Scientist: The target is a spore coat protein from Alicyclobacillaceae, possibly just one domain of it, and the binder is a nanobody.

Target sequence: MACTEALLDALTQTHRALMAYSRCLDVLEDKEERDRFEQVCVDLATQAKTLQDHLLGYALYWGHGRGDVKGSDPA

Starting nanobody: QVQLQESGGGLVQAGGSLKLSCTASGLVSEYASLGWFRQIARKKREFVASITSIEGITNYLDSVKGRFIISRDDAKNTLYLQMNSLKPEDTAVYYCAARFGDGGLRNPERYSYWGQGTQVTVSS

Co-folded model of the target and the binder:
């Protein structure tokens, strides 16, 4: 629960960073600098997908009968 | 390590159809703008079609509009170009390309990632 909220925030901030770099790439003229910033975007996009996959994993785990086990001590 | 790989080229009669594919690895295509370019030997690469990230806004070279359809399947990390009503002047090496950002998609110098190309030959 608390981790899910933190991961959702991390995803939001990752998307914002990706958008900012993408806007910068639309105005940069120096190709070498653009290529370096393109790699930053590659990494941010990969991180965003990782966060999405983690969040989906939480949703699927919780949805598979775990919702009624609050207060149970897992073995 | 970003790699783009085109496939689906070949020899076809005028009036025929081909579908090109471009599969990306090391790049999550969903967040990228994607394009197709073509090149006849020793000439500059010519813009063919582009599709923006997320919203999927398409743009086409005027001479292919209505004949070519760009599309993307981000679940497969793959870009497509459906080419219909092919003409001998469509003969070229076709390249896929990727960039982050939605501007300047007609300009090949704006793209940082390129495939190796696939030959399309249209005979009369």
């Amino acid at each position: 629960m608390a981790c899910t909220e933190a991961l959702l925030d991390a995803l939001t901030q990752t998307h914002r960073a990706l958008m900012a770099y993408s806007r910068c790439l639309d105005v940069l003229e120096d190709k070498e600098e653009r290529d370096r910033f393109e790699q930053v975007c590659v990494d941010l996009a990969t991180q965003a997908k990782t966060l999405q996959d983690h969040l989906l994993g939480y949703a699927l785990y919780w949805g598979h009968g775990r919702g009624d086990v609050k207060g149970s001590d897992p073995a | 390590q970003v790699q783009l790989q085109e496939s689906g080229g070949g020899l076809v009669q005028a009036g025929g159809s081909l579908k090109l594919s471009c599969t990306a690895s090391g790049l999550v295509s969903e967040y990228a703008s994607l394009g197709w370019f073509r090149q006849i030997a020793r000439k500059k690469r010519e813009f063919v079609a582009s599709i923006t990230s997320i919203e999927g806004i398409t743009n086409y070279l005027d001479s292919v509009k209505g004949r070519f359809i760009i599309s993307r399947d981000d679940a497969k990390n793959t870009l497509y170009l459906q080419m219909n009503s092919l003409k001998p002047e469509d003969t070229a090496v076709y390249y896929c390309a990727a960039r982050f950002g939605d501007g300047g998609l007609r300009n090949p110098e704006r793209y940082s990632y390129w495939g190796q190309g696939t030959q399309v030959t249209v005979s009369s």

Where do they meet?

Colleague: On a largely helical surface, where the target's nonpolar L18, C41, V42 and A45 lie among charged residues such as D26, R34, E38 and K49. The nanobody, numbered sequentially rather than by an antibody scheme, mainly uses its CDR1 and CDR3 loops. Every structure and binding effect here comes from computation, not measurement.

Scientist: Does the binder substitution A32F, in CDR1, leave binding intact?

Colleague: No, it is predicted to impair binding severely. Alanine makes no stable contact with the target, and with phenylalanine the nanobody has no reliable placement. The ring may not fit among these neighbours, though no contacts confirm that. The starting sequence remains the working design.

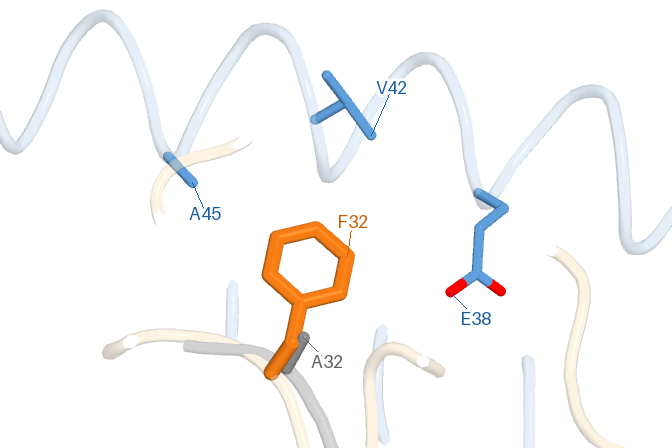
A32F near target E38, V42 and A45, with the old side chain gray, the new one orange and target residues blue. Each close-up shows one of several predicted models, with close polar atoms joined by dashes; the text counts only contacts that most of the models share.

Scientist: Would F100E/D102G/G103Y/R110L, all in CDR3, compromise the binder's hold?

Colleague: Yes, a large loss is expected, and the bound position becomes uncertain. Binder F100 originally rests against target L18, E38, C41, V42 and A45, while binder R110 forms a salt bridge with target E29. Binder G103 hydrogen-bonds through its backbone to target D26, which binder D102 only grazes. Glutamate plausibly suits a mostly nonpolar patch beside an acid poorly, but this step cannot separate the four effects.

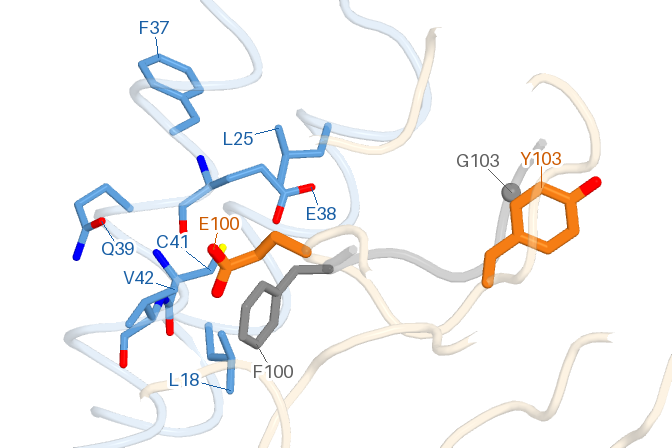
F100E and G103Y overlaid on the earlier pose, near target L18, L25, E38 and V42.

Scientist: Should I expect V28P/F100M/D102Q/Y113F to boost binding?

Colleague: Yes, a boost is predicted, and this becomes the working design. In CDR1, proline keeps valine's contacts with target A45 and K49, adds T46, and may stiffen the loop. In CDR3, M100 gives up the ring's contacts with target L18 and A45 but gains a backbone hydrogen bond to target S22, and Q102 gains one to target D26. Binder F113 lies against target E38 and V42 just as tyrosine does, and binder L27 now reaches V42 too. No single substitution can take the credit.

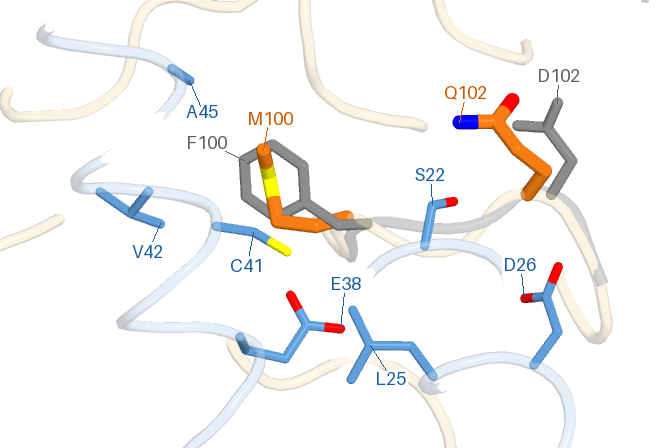
F100M and D102Q with target S22, D26, E38, C41 and V42.

Scientist: Does R110W make the binder stick better?

Colleague: Yes, modelled binding improves, so the tryptophan is carried forward. Arginine pairs with target E29 and hydrogen-bonds to the backbone of target L28, but sits close to the target's positive R34. Tryptophan instead lies against target D26 and R34. Relieving the repulsion and supplying a broad ring probably outweighs the lost polar bonds.

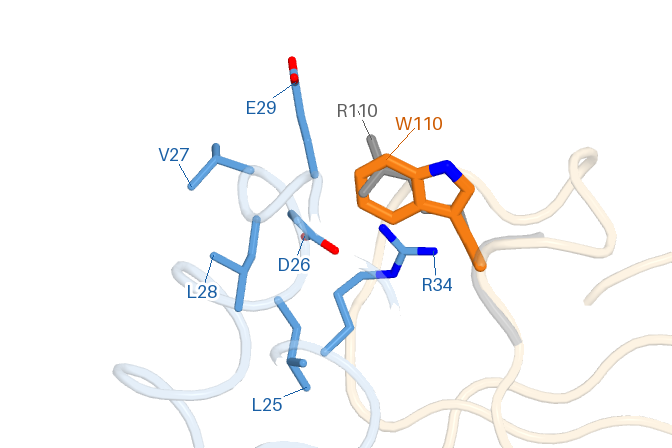
R110W with target D26, L28, E29 and R34.

Scientist: How does P28R stack up against the working design?

Colleague: Behind it in predicted binding, so proline stays. Arginine still touches target A45 and K49 but loses T46, and binder L27 comes off target V42. It also brings a positive charge beside that lysine, which is probably unfavorable.

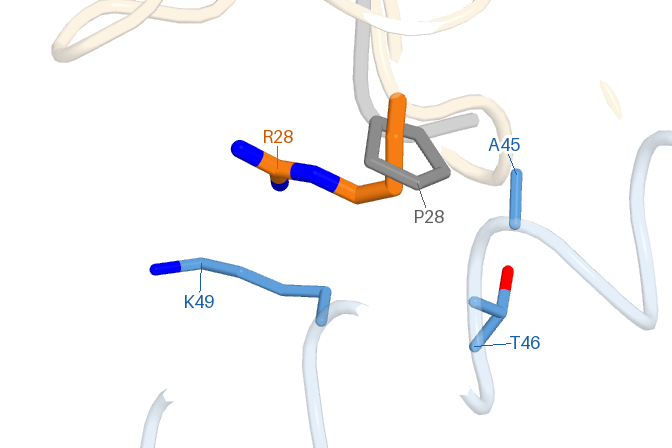
P28R with target A45, T46 and K49.

Scientist: Does G103K leave binding intact?

Colleague: Yes, predicted binding is essentially untouched. The backbone hydrogen bond to target D26 survives, and lysine adds some packing there without forming a salt bridge. The useful contact seems to be the backbone's, which either residue supplies. The working design keeps glycine.

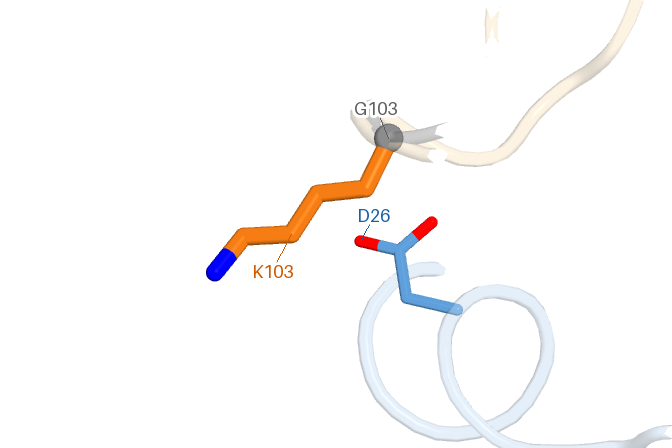
G103K beside target D26.

Scientist: Would M100Y weaken the hold?

Colleague: Unlikely; the computed hold stays about the same. Tyrosine keeps the backbone bonds to target S22 and E38 and the packing against C41 and V42, while trading side-chain contact with E38 for A45. Binder P28 loses target K49. Position 100 apparently accepts different large, mostly nonpolar side chains. Methionine stays.

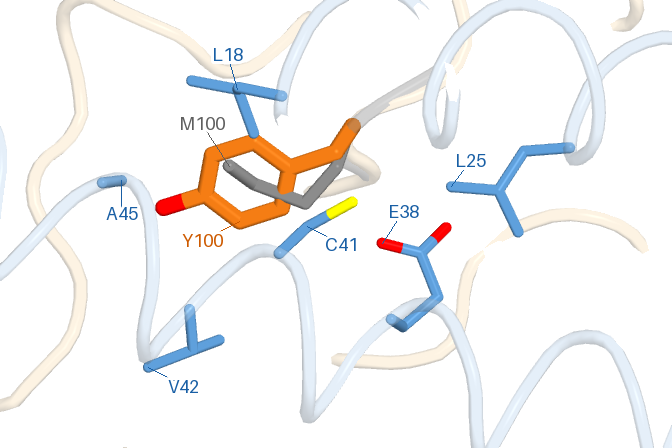
M100Y with target E38, C41, V42 and A45.

Scientist: Should I expect a boost from Y31R/R99F/G103E/F113L?

Colleague: No, expect a steep decline, with no dependable bound arrangement. In the working design, binder Y31 covers target H15, L18, A45 and A48, binder R99 forms salt bridges with target D26 and E38, and binder F113 covers target E38 and V42. This step replaces all three and puts an acid at binder position 103, whose backbone bonds to the acidic D26. Any of these could hurt.

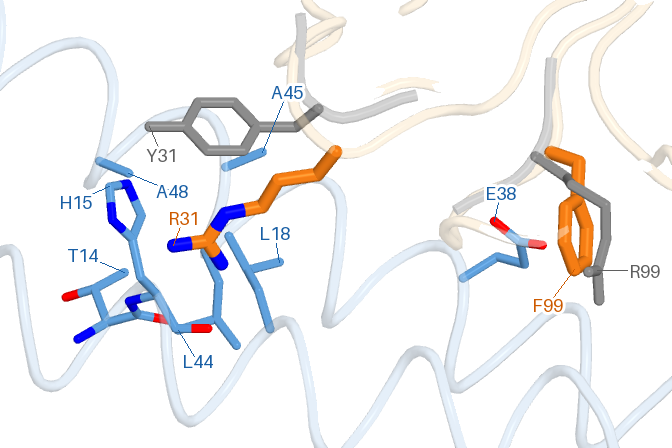
Y31R and R99F overlaid on the earlier pose, near target H15, L18, E38 and A45.

Scientist: Does A32F, made in the current working design, help it stick?

Colleague: Yes, this time predicted binding improves, and the substitution is kept. Where alanine has no lasting contact, the ring meets target V42. Binder M100 shifts its packing from target E38 and V42 to L18, S22 and L25, and binder R99 loses its salt bridge to target E38. Perhaps flexible methionine makes room where the original F100 cannot, although the two backgrounds differ elsewhere too. A substitution's value can depend on the sequence around it.

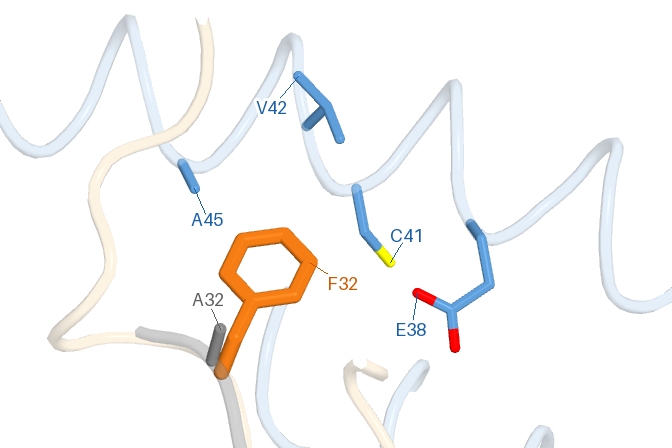
A32F with target E38, C41, V42 and A45.

Scientist: How does G26D/E109Y/S112T/F113L compare with the working design?

Colleague: Far behind in the predictions, which cannot place it with confidence. Beforehand, binder G26 in CDR1 just brushes target V42 and T46. In CDR3, the backbone of E109 bonds to target R34, S112 hydrogen-bonds to target D35, and F113 covers target E38 and V42. Added bulk or the lost ring might be responsible, but their effects are entangled.

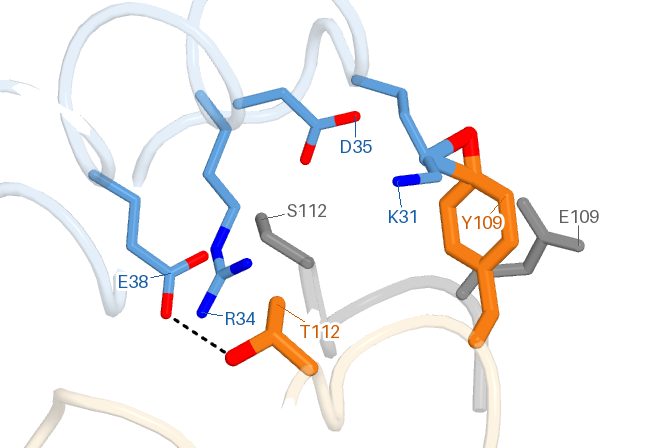
S112T and E109Y with target K31, R34, D35 and E38.

Scientist: Does F113L alone leave binding intact?

Colleague: No, it sharply impairs modelled binding. Leucine fails to keep the ring's contacts with target E38 and V42. Binder S112 switches its hydrogen bond from target D35 to E38, binder E109 gains a backbone bond to target K31, and binder M100 loses packing against target S22 and L25. Being nonpolar is apparently insufficient without the ring's reach and flat face. This substitution could account for much of the loss in both combinations containing it.

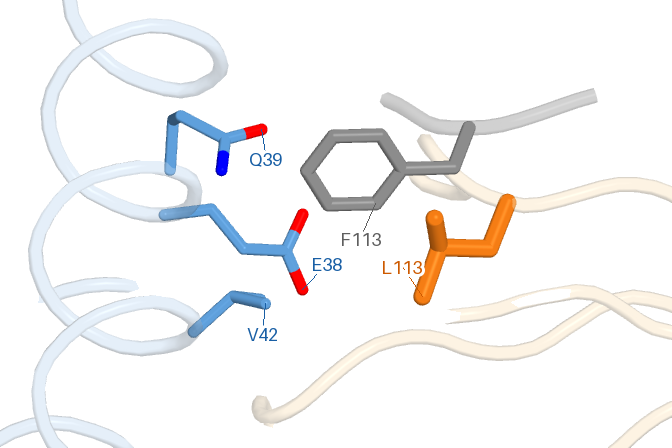
F113L with target E38, Q39 and V42.

Scientist: Would P28V/R99Q/Q102S/W110R compromise the hold?

Colleague: Yes, it is predicted to loosen greatly. Binder S102 preserves the backbone bond to target D26, but valine loses target T46. Glutamine at 99 gives up the salt bridge to target D26 and the bond to the backbone of target L25, and merely skims E38. Arginine at 110 bonds to the backbone of target L25 and D26, but sacrifices tryptophan's packing and returns a positive charge to the vicinity of target R34. Several losses may add up.

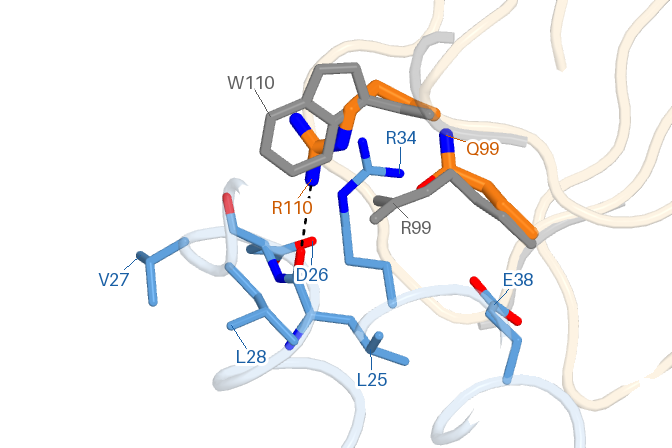
W110R and R99Q with target L25, D26, R34 and E38.

Scientist: Should I expect Y31S to boost binding?

Colleague: No, expect a large drop. The binder's tyrosine hydrogen-bonds to target H15 and spreads over H15, L18, A45 and A48. With serine, no trustworthy pose emerges. Serine has a hydroxyl too, but is presumably too short to reach the histidine or cover that surface.

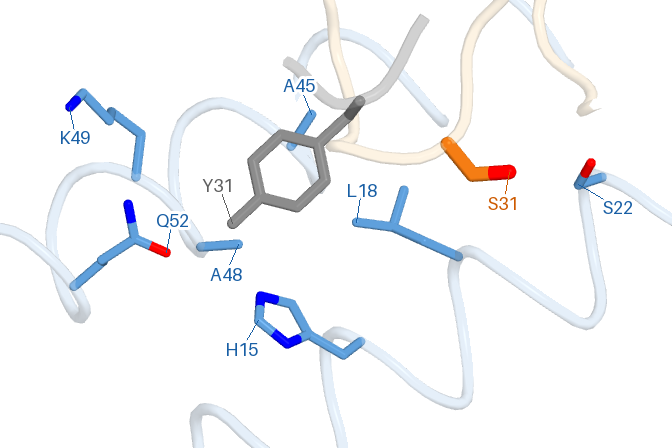
Y31S overlaid on the earlier pose, near target H15, L18, A45 and A48.

Scientist: Does F113R make the binder stick better?

Colleague: No, computed binding is much worse. Arginine gains a salt bridge with target E38 but loses the ring's packing. Binder V2, in the framework, leaves target V42, and binder L27 replaces P28 against target A45 and T46. As with leucine, the likely problem is the missing ring, which a new charge pair does not make up for.

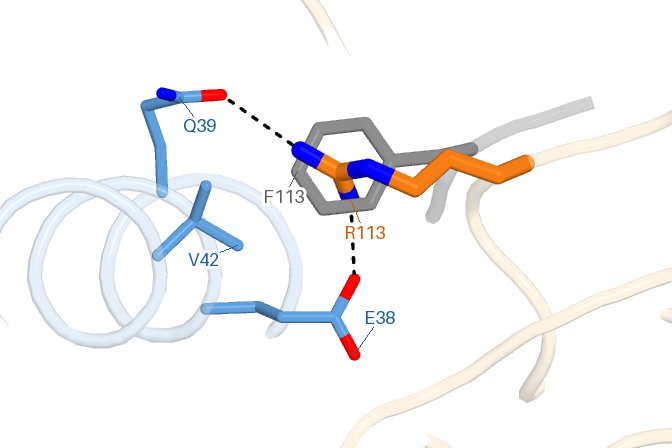
F113R with target E38, Q39 and V42.

Scientist: How does R99K stack up?

Colleague: Far behind the working design in predicted binding, despite keeping the charge. Arginine bonds to both target D26 and the backbone of target L25, whereas lysine makes only glancing contact with D26 and E38. Binder V2 and P28 lose the same contacts as in the previous step. Arginine's longer reach and branched hydrogen-bonding tip probably matter here.

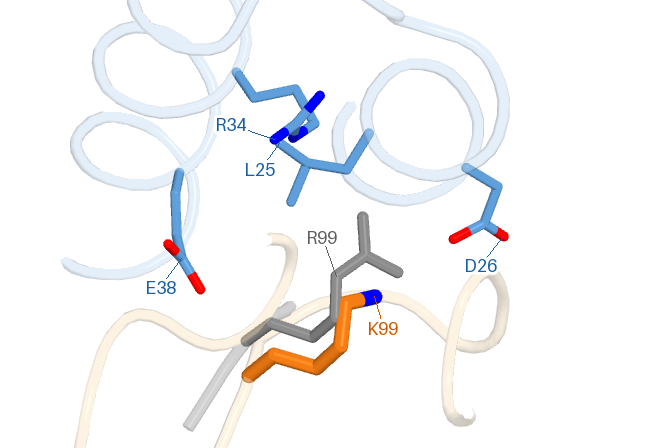
R99K with target L25, D26, R34 and E38.

Scientist: Does Y111S, in CDR3, leave binding intact?

Colleague: No, it is predicted to impair binding badly, leaving the nanobody's placement uncertain. The tyrosine hardly reaches target K31, so interface contacts do not explain this. It might support the shape of its own loop.

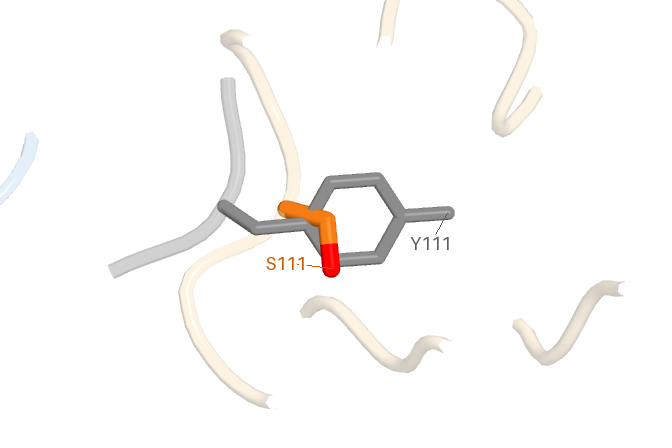
Y111S, with no target residue close enough to be drawn.

Scientist: Which design comes out best overall?

Colleague: The one carrying V28P/A32F/F100M/D102Q/R110W/Y113F. It is predicted to bind far better than the start, with a confidently modelled interface.

Final sequence: QVQLQESGGGLVQAGGSLKLSCTASGLPSEYFSLGWFRQIARKKREFVASITSIEGITNYLDSVKGRFIISRDDAKNTLYLQMNSLKPEDTAVYYCAARMGQGGLRNPEWYSFWGQGTQVTVSS

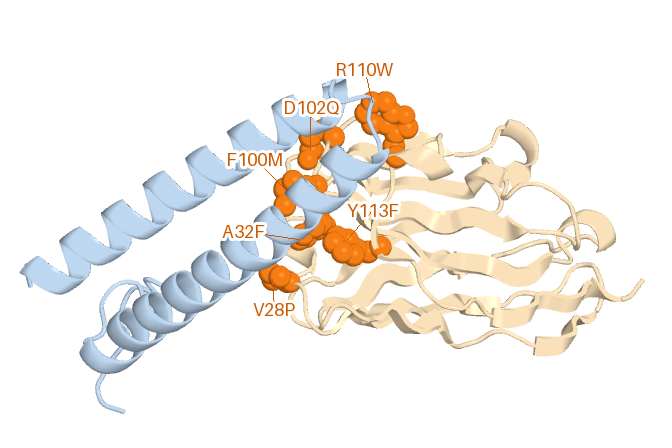
The final complex, with the target pale blue, the binder pale orange and side chains that differ from the start as orange spheres.

Scientist: So what does this target want from a binder?

Colleague: The predictions favor broad side chains over its helical surface, together with well-placed polar bonds. On the binder, that means tyrosine at 31 against target H15 and L18, an aromatic ring at 113 over target E38 and V42, arginine at 99 for target L25 and D26, and tryptophan at 110 against target R34. Position 100 suits a large, mostly nonpolar residue, and phenylalanine at 32 helps in the later background, which includes M100. The predictions favor keeping binder P28 and Y111 as well. They argue against arginine at 28 or 110, near the target's positive residues, against shrinking 31 or 111 to serine, and against assuming that mild-looking substitutions such as R99K or F113L are safe.